Biochemist: How does an antibody grip a site made of two helical stretches and a short loop, where greasy side chains sit among exposed backbone groups and a few charges? The target is an antitoxin, and the binder is an antibody Fv.

The target sequence is MTKQRYGRPSTGQKGNNRPTVVISRENYDEVDNLSLGTGMSRSAIIDYFISEGLKRARIEEVVIKTKRLVLED

The starting heavy and light chains are VH: EVKLLESGPGLVAPSESLSITCTISGFSITDNDISWIRQPPGKGLEWLGVIWSDGNTYFNSLFKSRLSITRDNSKSQVFLEMDSLQTDDTAMYYCAKLFTDDDKDYWGQGTSVTVSS VL: EIVMTQSPKFMSTSIGDRVNITCKATQNILGFVTWYQQKPGQSPQALIFLASRRFTGVPARFTGSGSGTDFTLTINNVKSEDLADYFCLQIYSPEKTFGSGTKLEIK

Structural biologist: Every structure we discuss is computed, and every gain, loss or tie is an estimate rather than a measurement. Numbering runs sequentially along each chain, not by an antibody scheme. Binder residues are marked heavy or light, and the rest belong to the target.

At the start, light F32 lies against T38, M40, I45 and Y48, while light L30 meets L34 and F49. Heavy CDR3 covers the loop from G39 to S41, and light K96 hydrogen-bonds to the backbone of G37 and T38.

Biochemist: In the first round, does heavy D33→N lose or gain affinity relative to that design?

Structural biologist: It gains predicted affinity and is carried forward. This CDR1 position only grazes G39, before and after, so the contacts don't explain the gain. Asparagine keeps roughly the same shape without the negative charge, which may be easier to accommodate beside the target's backbone.

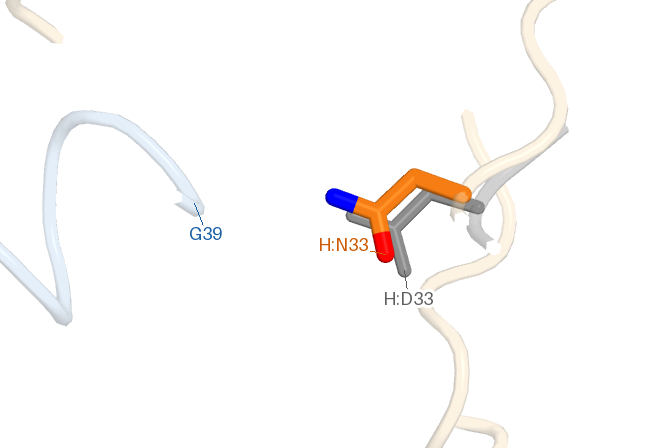
Heavy D33→N is shown near G39, with the old side chain gray, the new one orange and target residues blue. Each close-up shows one of several predicted models, with close polar atoms joined by dashes; the text follows the consensus of the predictions, so the two can differ.

Biochemist: Does heavy D101→N favour binding or disfavour it?

Structural biologist: Neither, the prediction suggests, so the aspartate stays. Both residues rest against M40 and S41 from CDR3 and hydrogen-bond to S41, including its backbone. Heavy F99 loses touch with M40, at no evident cost. An amide can accept hydrogen bonds too, so the charge seems dispensable.

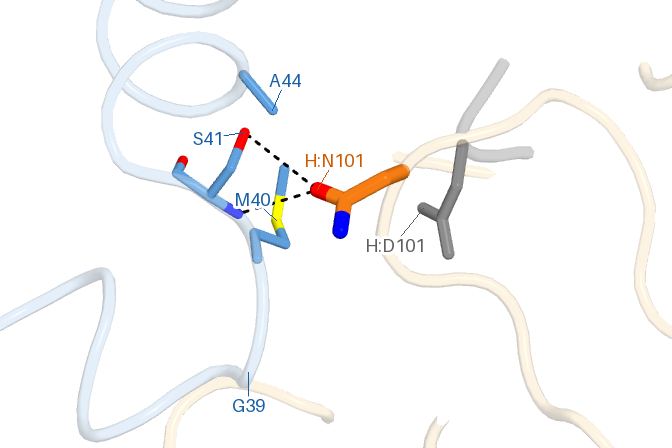
Heavy D101→N is shown with target G39, M40, S41 and A44.

Biochemist: Is light L30→W something I'd regret ordering?

Structural biologist: No, it improves predicted binding, and it joins heavy N33 in the best design so far. The leucine in CDR1 touches L34 and F49. Tryptophan gives up L34 but keeps F49, and light F32 now reaches F49 as well. I infer that gathering aromatic rings around that phenylalanine is worth more than the lost contact.

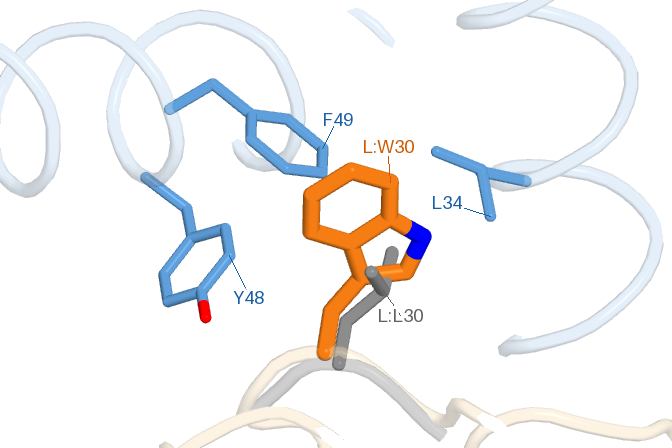
Light L30→W is shown with target L34, Y48 and F49.

Biochemist: With that tryptophan present, what does heavy D101→N do to the strength of the complex?

Structural biologist: Nothing notable in the prediction, and it is again left out. Asparagine keeps the contacts with M40 and S41 and adds a further hydrogen bond to S41, while heavy F99 again parts from M40. These shifts either cancel or matter little.

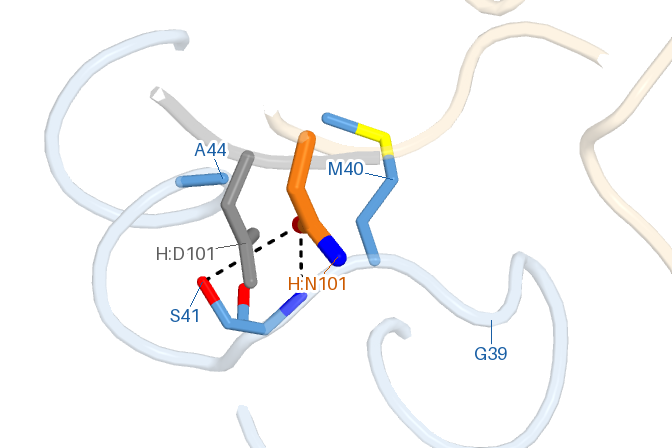
Heavy D101→N is shown beside target G39, M40, S41 and A44.

Biochemist: Does light G31→F lose or gain affinity against the best design so far?

Structural biologist: It loses predicted affinity, so glycine stays. The glycine hydrogen-bonds to Y48 through its own backbone. Phenylalanine touches Y48, F49 and E52, and light R53 settles against Y48, but that hydrogen bond disappears and light F32 loses I45 and Y48. A bulky side chain here seems to gain its contacts by unseating its neighbour.

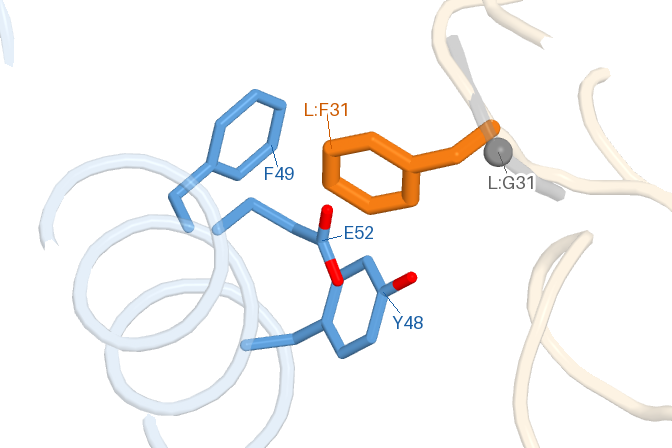
Light G31→F is shown with target Y48, F49 and E52.

Biochemist: Does light I91→D favour or disfavour binding?

Structural biologist: It strongly disfavours predicted binding and is dropped. The isoleucine in CDR3 only brushes G37, T38 and M40, and aspartate brushes just G37 and T38. That small difference hardly accounts for the loss. More likely, a carboxylate pays heavily for shedding water in a sheltered spot near methionine, with no compensating partner on the target.

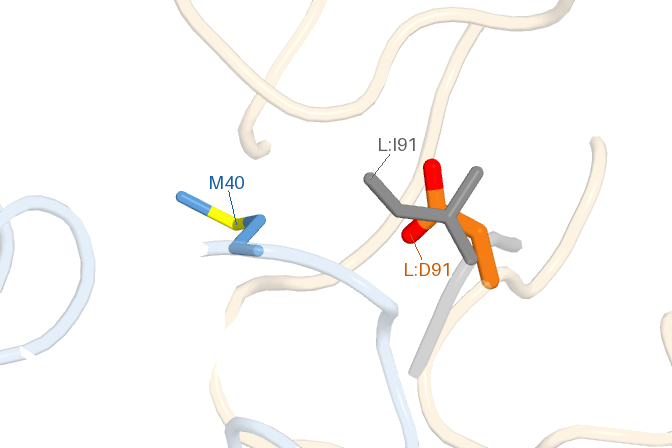
Light I91→D is shown with target M40.

Biochemist: Would I regret ordering heavy D101→Q?

Structural biologist: Not really; predicted binding is about unchanged, and we keep aspartate. The longer glutamine makes no lasting contact with the target, giving up both M40 and the hydrogen bond to the S41 backbone. Those interactions apparently add little net strength, perhaps because water is an equally good partner.

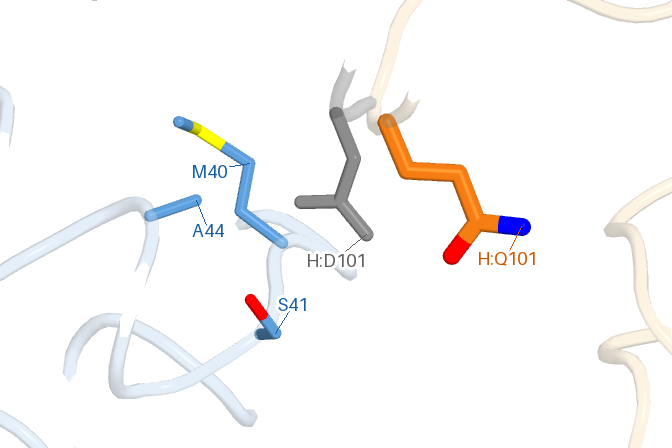
Heavy D101→Q is shown with target M40, S41 and A44.

Biochemist: What does heavy K104→R do to the strength of the complex?

Structural biologist: Nothing notable is predicted, so lysine remains. Neither side chain engages the target consistently, although the position is in CDR3. The replacement preserves the positive charge and brings no new partner within reach.

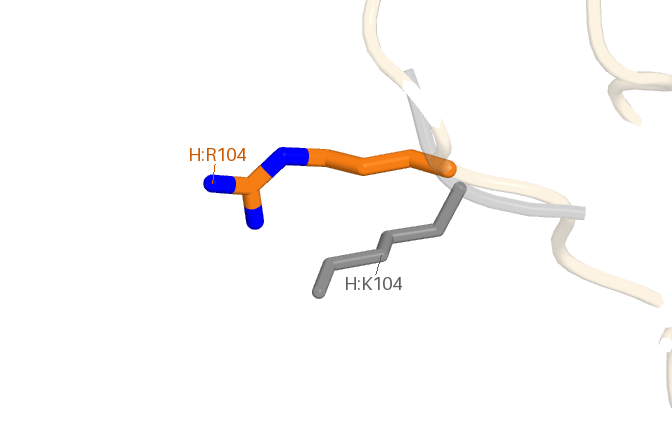
Heavy K104→R is shown with no target residue near enough to be drawn.

Biochemist: Does the light F32→L variant lose or gain affinity?

Structural biologist: It loses a great deal of predicted affinity and is set aside. Phenylalanine nestles among T38, M40, I45, Y48 and F49, whereas leucine merely skims T38 and M40. Being hydrophobic is apparently not enough. The pocket seems to need the reach and flat face of the ring.

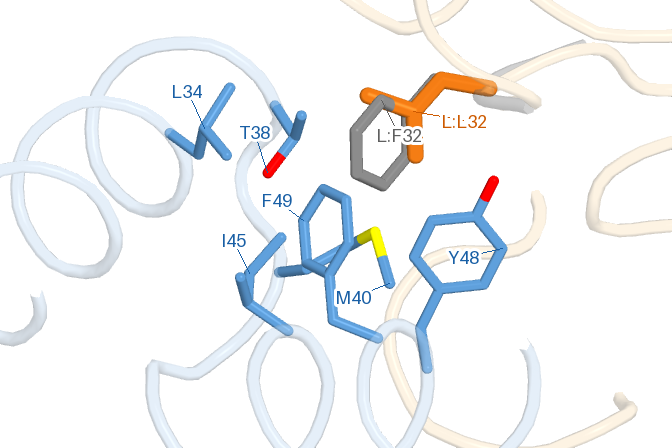
Light F32→L is shown with target L34, T38, M40, I45, Y48 and F49.

Biochemist: Is heavy W52→R favourable or unfavourable for binding?

Structural biologist: Favourable, by the prediction, and it is kept alongside heavy N33 and light W30. The tryptophan in CDR2 lies against L36 and G39. Arginine instead hydrogen-bonds to the backbone of L36 and G37, where the helix ends. Carbonyls at a helix's C-terminal end lack their usual partners and attract positive donors, which plausibly makes guanidinium the better match.

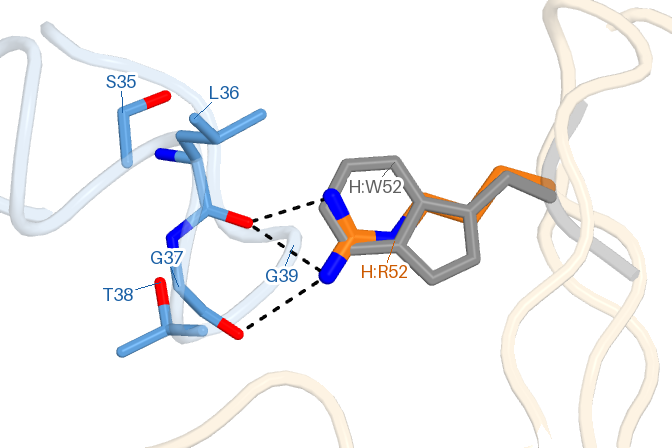
Heavy W52→R is shown with target S35, L36, G37, T38 and G39.

Biochemist: Is light R53→K an order I'd regret?

Structural biologist: Not really; the expected binding is much the same, and arginine stays. This CDR2 residue forms a salt bridge with E52 in the starting model, but by now it only grazes Y48, S51 and E52. Lysine grazes S51 alone, while light W30 picks up Y48. So loose an attachment probably leaves little to lose.

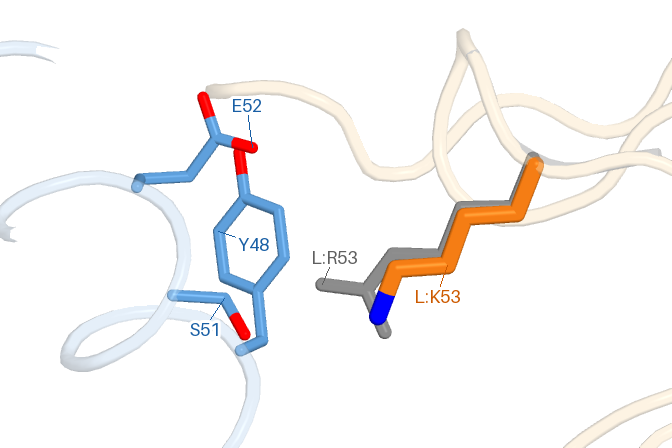
Light R53→K is shown with target Y48, S51 and E52.

Biochemist: How does light F32→Y affect the strength of the complex?

Structural biologist: It weakens the modelled complex greatly, so phenylalanine is retained. Tyrosine meets the same residues, T38, M40, I45, Y48 and F49, so the contacts alone give no explanation. I suspect its hydroxyl is crowded or buried without a hydrogen-bond partner. Together with the leucine result, that suggests a pocket selective for both shape and nonpolar character.

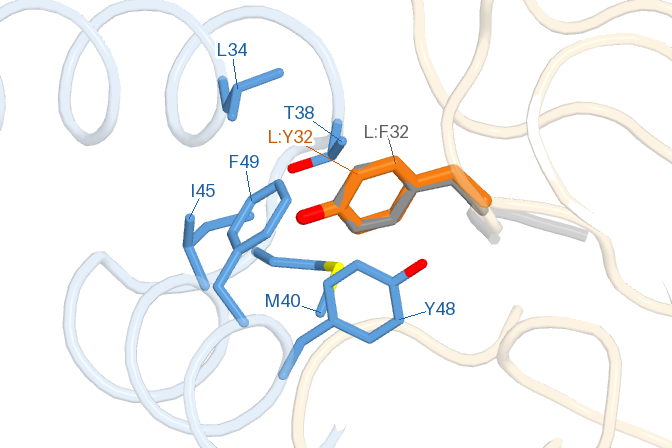
Light F32→Y is shown with target L34, T38, M40, I45, Y48 and F49.

Biochemist: Does heavy F99→Y lose or gain affinity?

Structural biologist: Neither gain nor loss is predicted, and phenylalanine stays. Both rings lean on M40 from CDR3. Here the added hydroxyl presumably finds room or water, so the same chemical change that is costly at light 32 passes unnoticed.

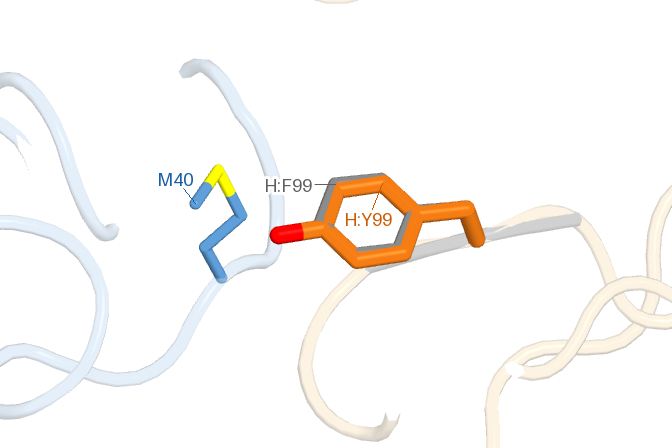
Heavy F99→Y is shown with target M40.

Biochemist: Does heavy D101→G help binding or hinder it?

Structural biologist: Neither, it seems from the prediction, so the design is unchanged. Glycine gives up the hydrogen bonds to S41 and only brushes M40 and A44. With asparagine, glutamine and glycine all tolerated, this side chain looks less important than its contacts suggest.

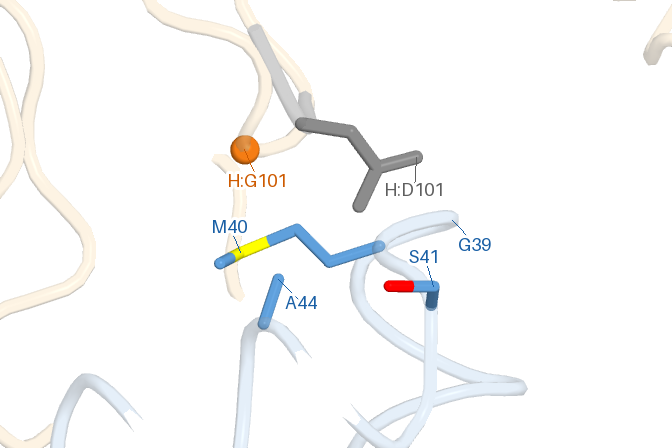
Heavy D101→G is shown with target G39, M40, S41 and A44.

Biochemist: Would I be sorry to have ordered heavy F99→V?

Structural biologist: Probably; predicted binding gets worse, and it is not kept. Valine no longer holds M40. Light F49 gains a contact with that methionine, but heavy D101 lets go of M40 and S41. Other rounds lose the heavy F99 contact or the heavy D101 contacts without penalty, so neither loss alone is a convincing cause. An aromatic ring, whether phenylalanine or tyrosine, may support the CDR3 loop as a whole.

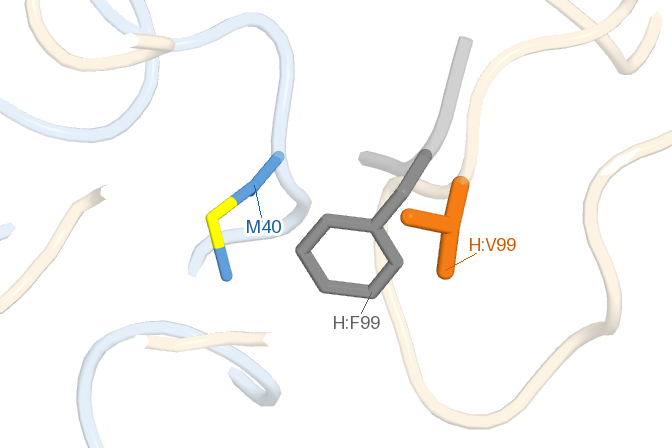
Heavy F99→V is shown with target M40.

Biochemist: What does light G31→R do to the complex's strength?

Structural biologist: It weakens it sharply in the prediction, and glycine stays. In place of glycine's backbone hydrogen bond, arginine lies against Y48, hydrogen-bonds to it and forms a salt bridge with E52. But it also comes close to the positive R56, and light F32 loses F49. Both bulky replacements here disturb light F32, so I infer a shortage of room, perhaps compounded this time by charge repulsion.

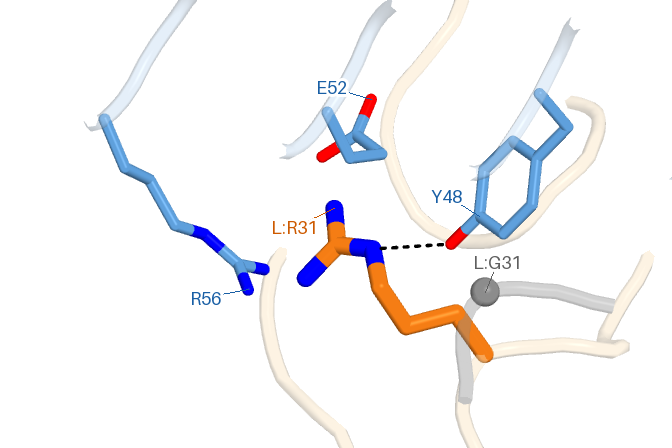
Light G31→R is shown with target Y48, E52 and R56.

Biochemist: Is affinity lost or gained with light I91→F?

Structural biologist: Neither, as modelled, so isoleucine remains. Phenylalanine makes firmer contact with T38 and M40 than isoleucine does, but heavy F99 loses M40, so one ring may simply stand in for another. Set beside the aspartate result, this suggests that nonpolar character matters more here than exact size.

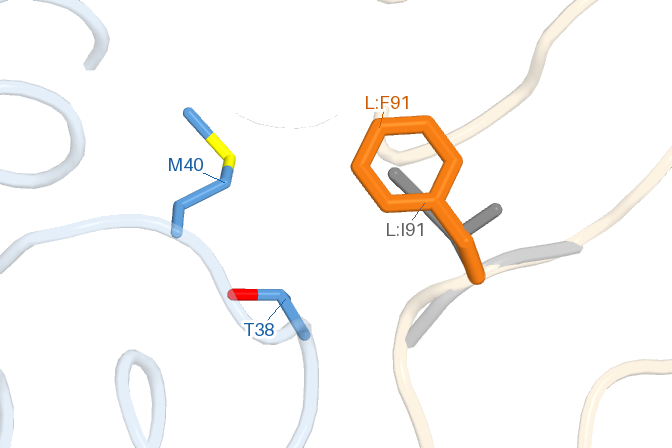
Light I91→F is shown with target T38 and M40, with the old binder laid onto the new pose.

Biochemist: Does light Y92→K favour binding or disfavour it?

Structural biologist: Neither, according to the prediction, and tyrosine is kept. Both residues touch L34 from CDR3 and make a backbone-to-backbone hydrogen bond with T38. That bond needs no particular side chain, and lysine's hydrocarbon stem can probably substitute for the ring against L34.

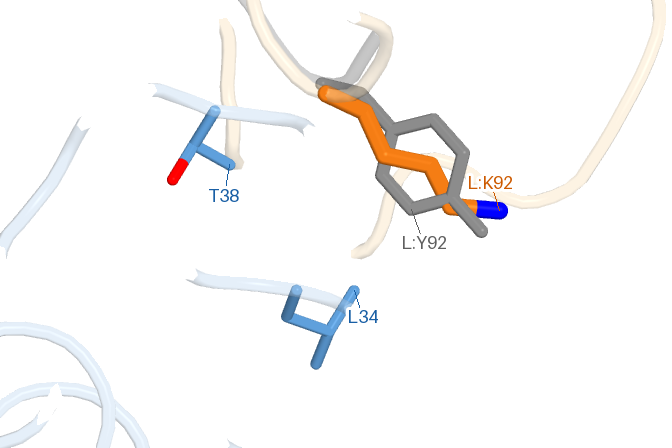
Light Y92→K is shown with target L34 and T38.

Biochemist: Which design comes out best overall?

Structural biologist: The one carrying heavy D33→N + heavy W52→R + light L30→W. It is predicted to bind far better than the start, though confidence in its modelled interface is only moderate.

Its sequences are VH: EVKLLESGPGLVAPSESLSITCTISGFSITDNNISWIRQPPGKGLEWLGVIRSDGNTYFNSLFKSRLSITRDNSKSQVFLEMDSLQTDDTAMYYCAKLFTDDDKDYWGQGTSVTVSS VL: EIVMTQSPKFMSTSIGDRVNITCKATQNIWGFVTWYQQKPGQSPQALIFLASRRFTGVPARFTGSGSGTDFTLTINNVKSEDLADYFCLQIYSPEKTFGSGTKLEIK

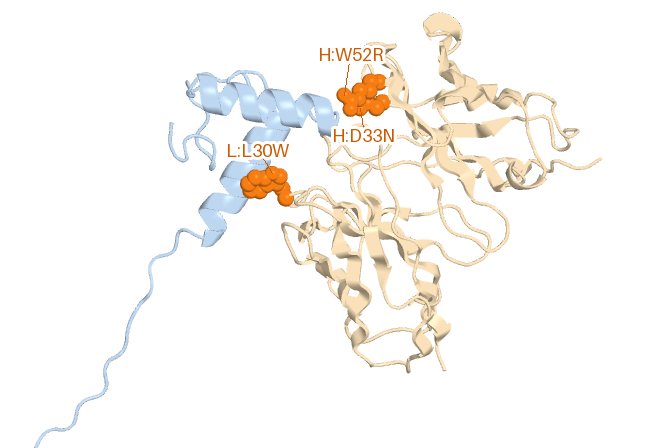
The whole final complex is shown with the target pale blue, the binder pale orange and the side chains that differ from the start as orange spheres.

Biochemist: So what does this target want from a binder?

Structural biologist: The predictions favour phenylalanine at light 32, seated among T38, M40, I45, Y48 and F49. Beside it they favour glycine at light 31 and tryptophan at light 30, against F49. Around M40, they prefer an aromatic ring at heavy 99 and a nonpolar residue at light 91. At the helix end, they favour arginine at heavy 52, donating hydrogen bonds to the L36 and G37 backbone, and asparagine over aspartate at heavy 33. Light K96 also bonds to that stretch of backbone, while heavy T100, light L50 and light P94 add contacts, but their importance is untested.

Heavy 101, heavy 104, light 53 and light 92 tolerate the replacements tried, without predicted benefit. The models argue against shrinking light F32 or giving it a hydroxyl, adding bulk at light 31 even for a salt bridge, putting a negative charge at light 91, and trading the ring at heavy 99 for a small branched side chain.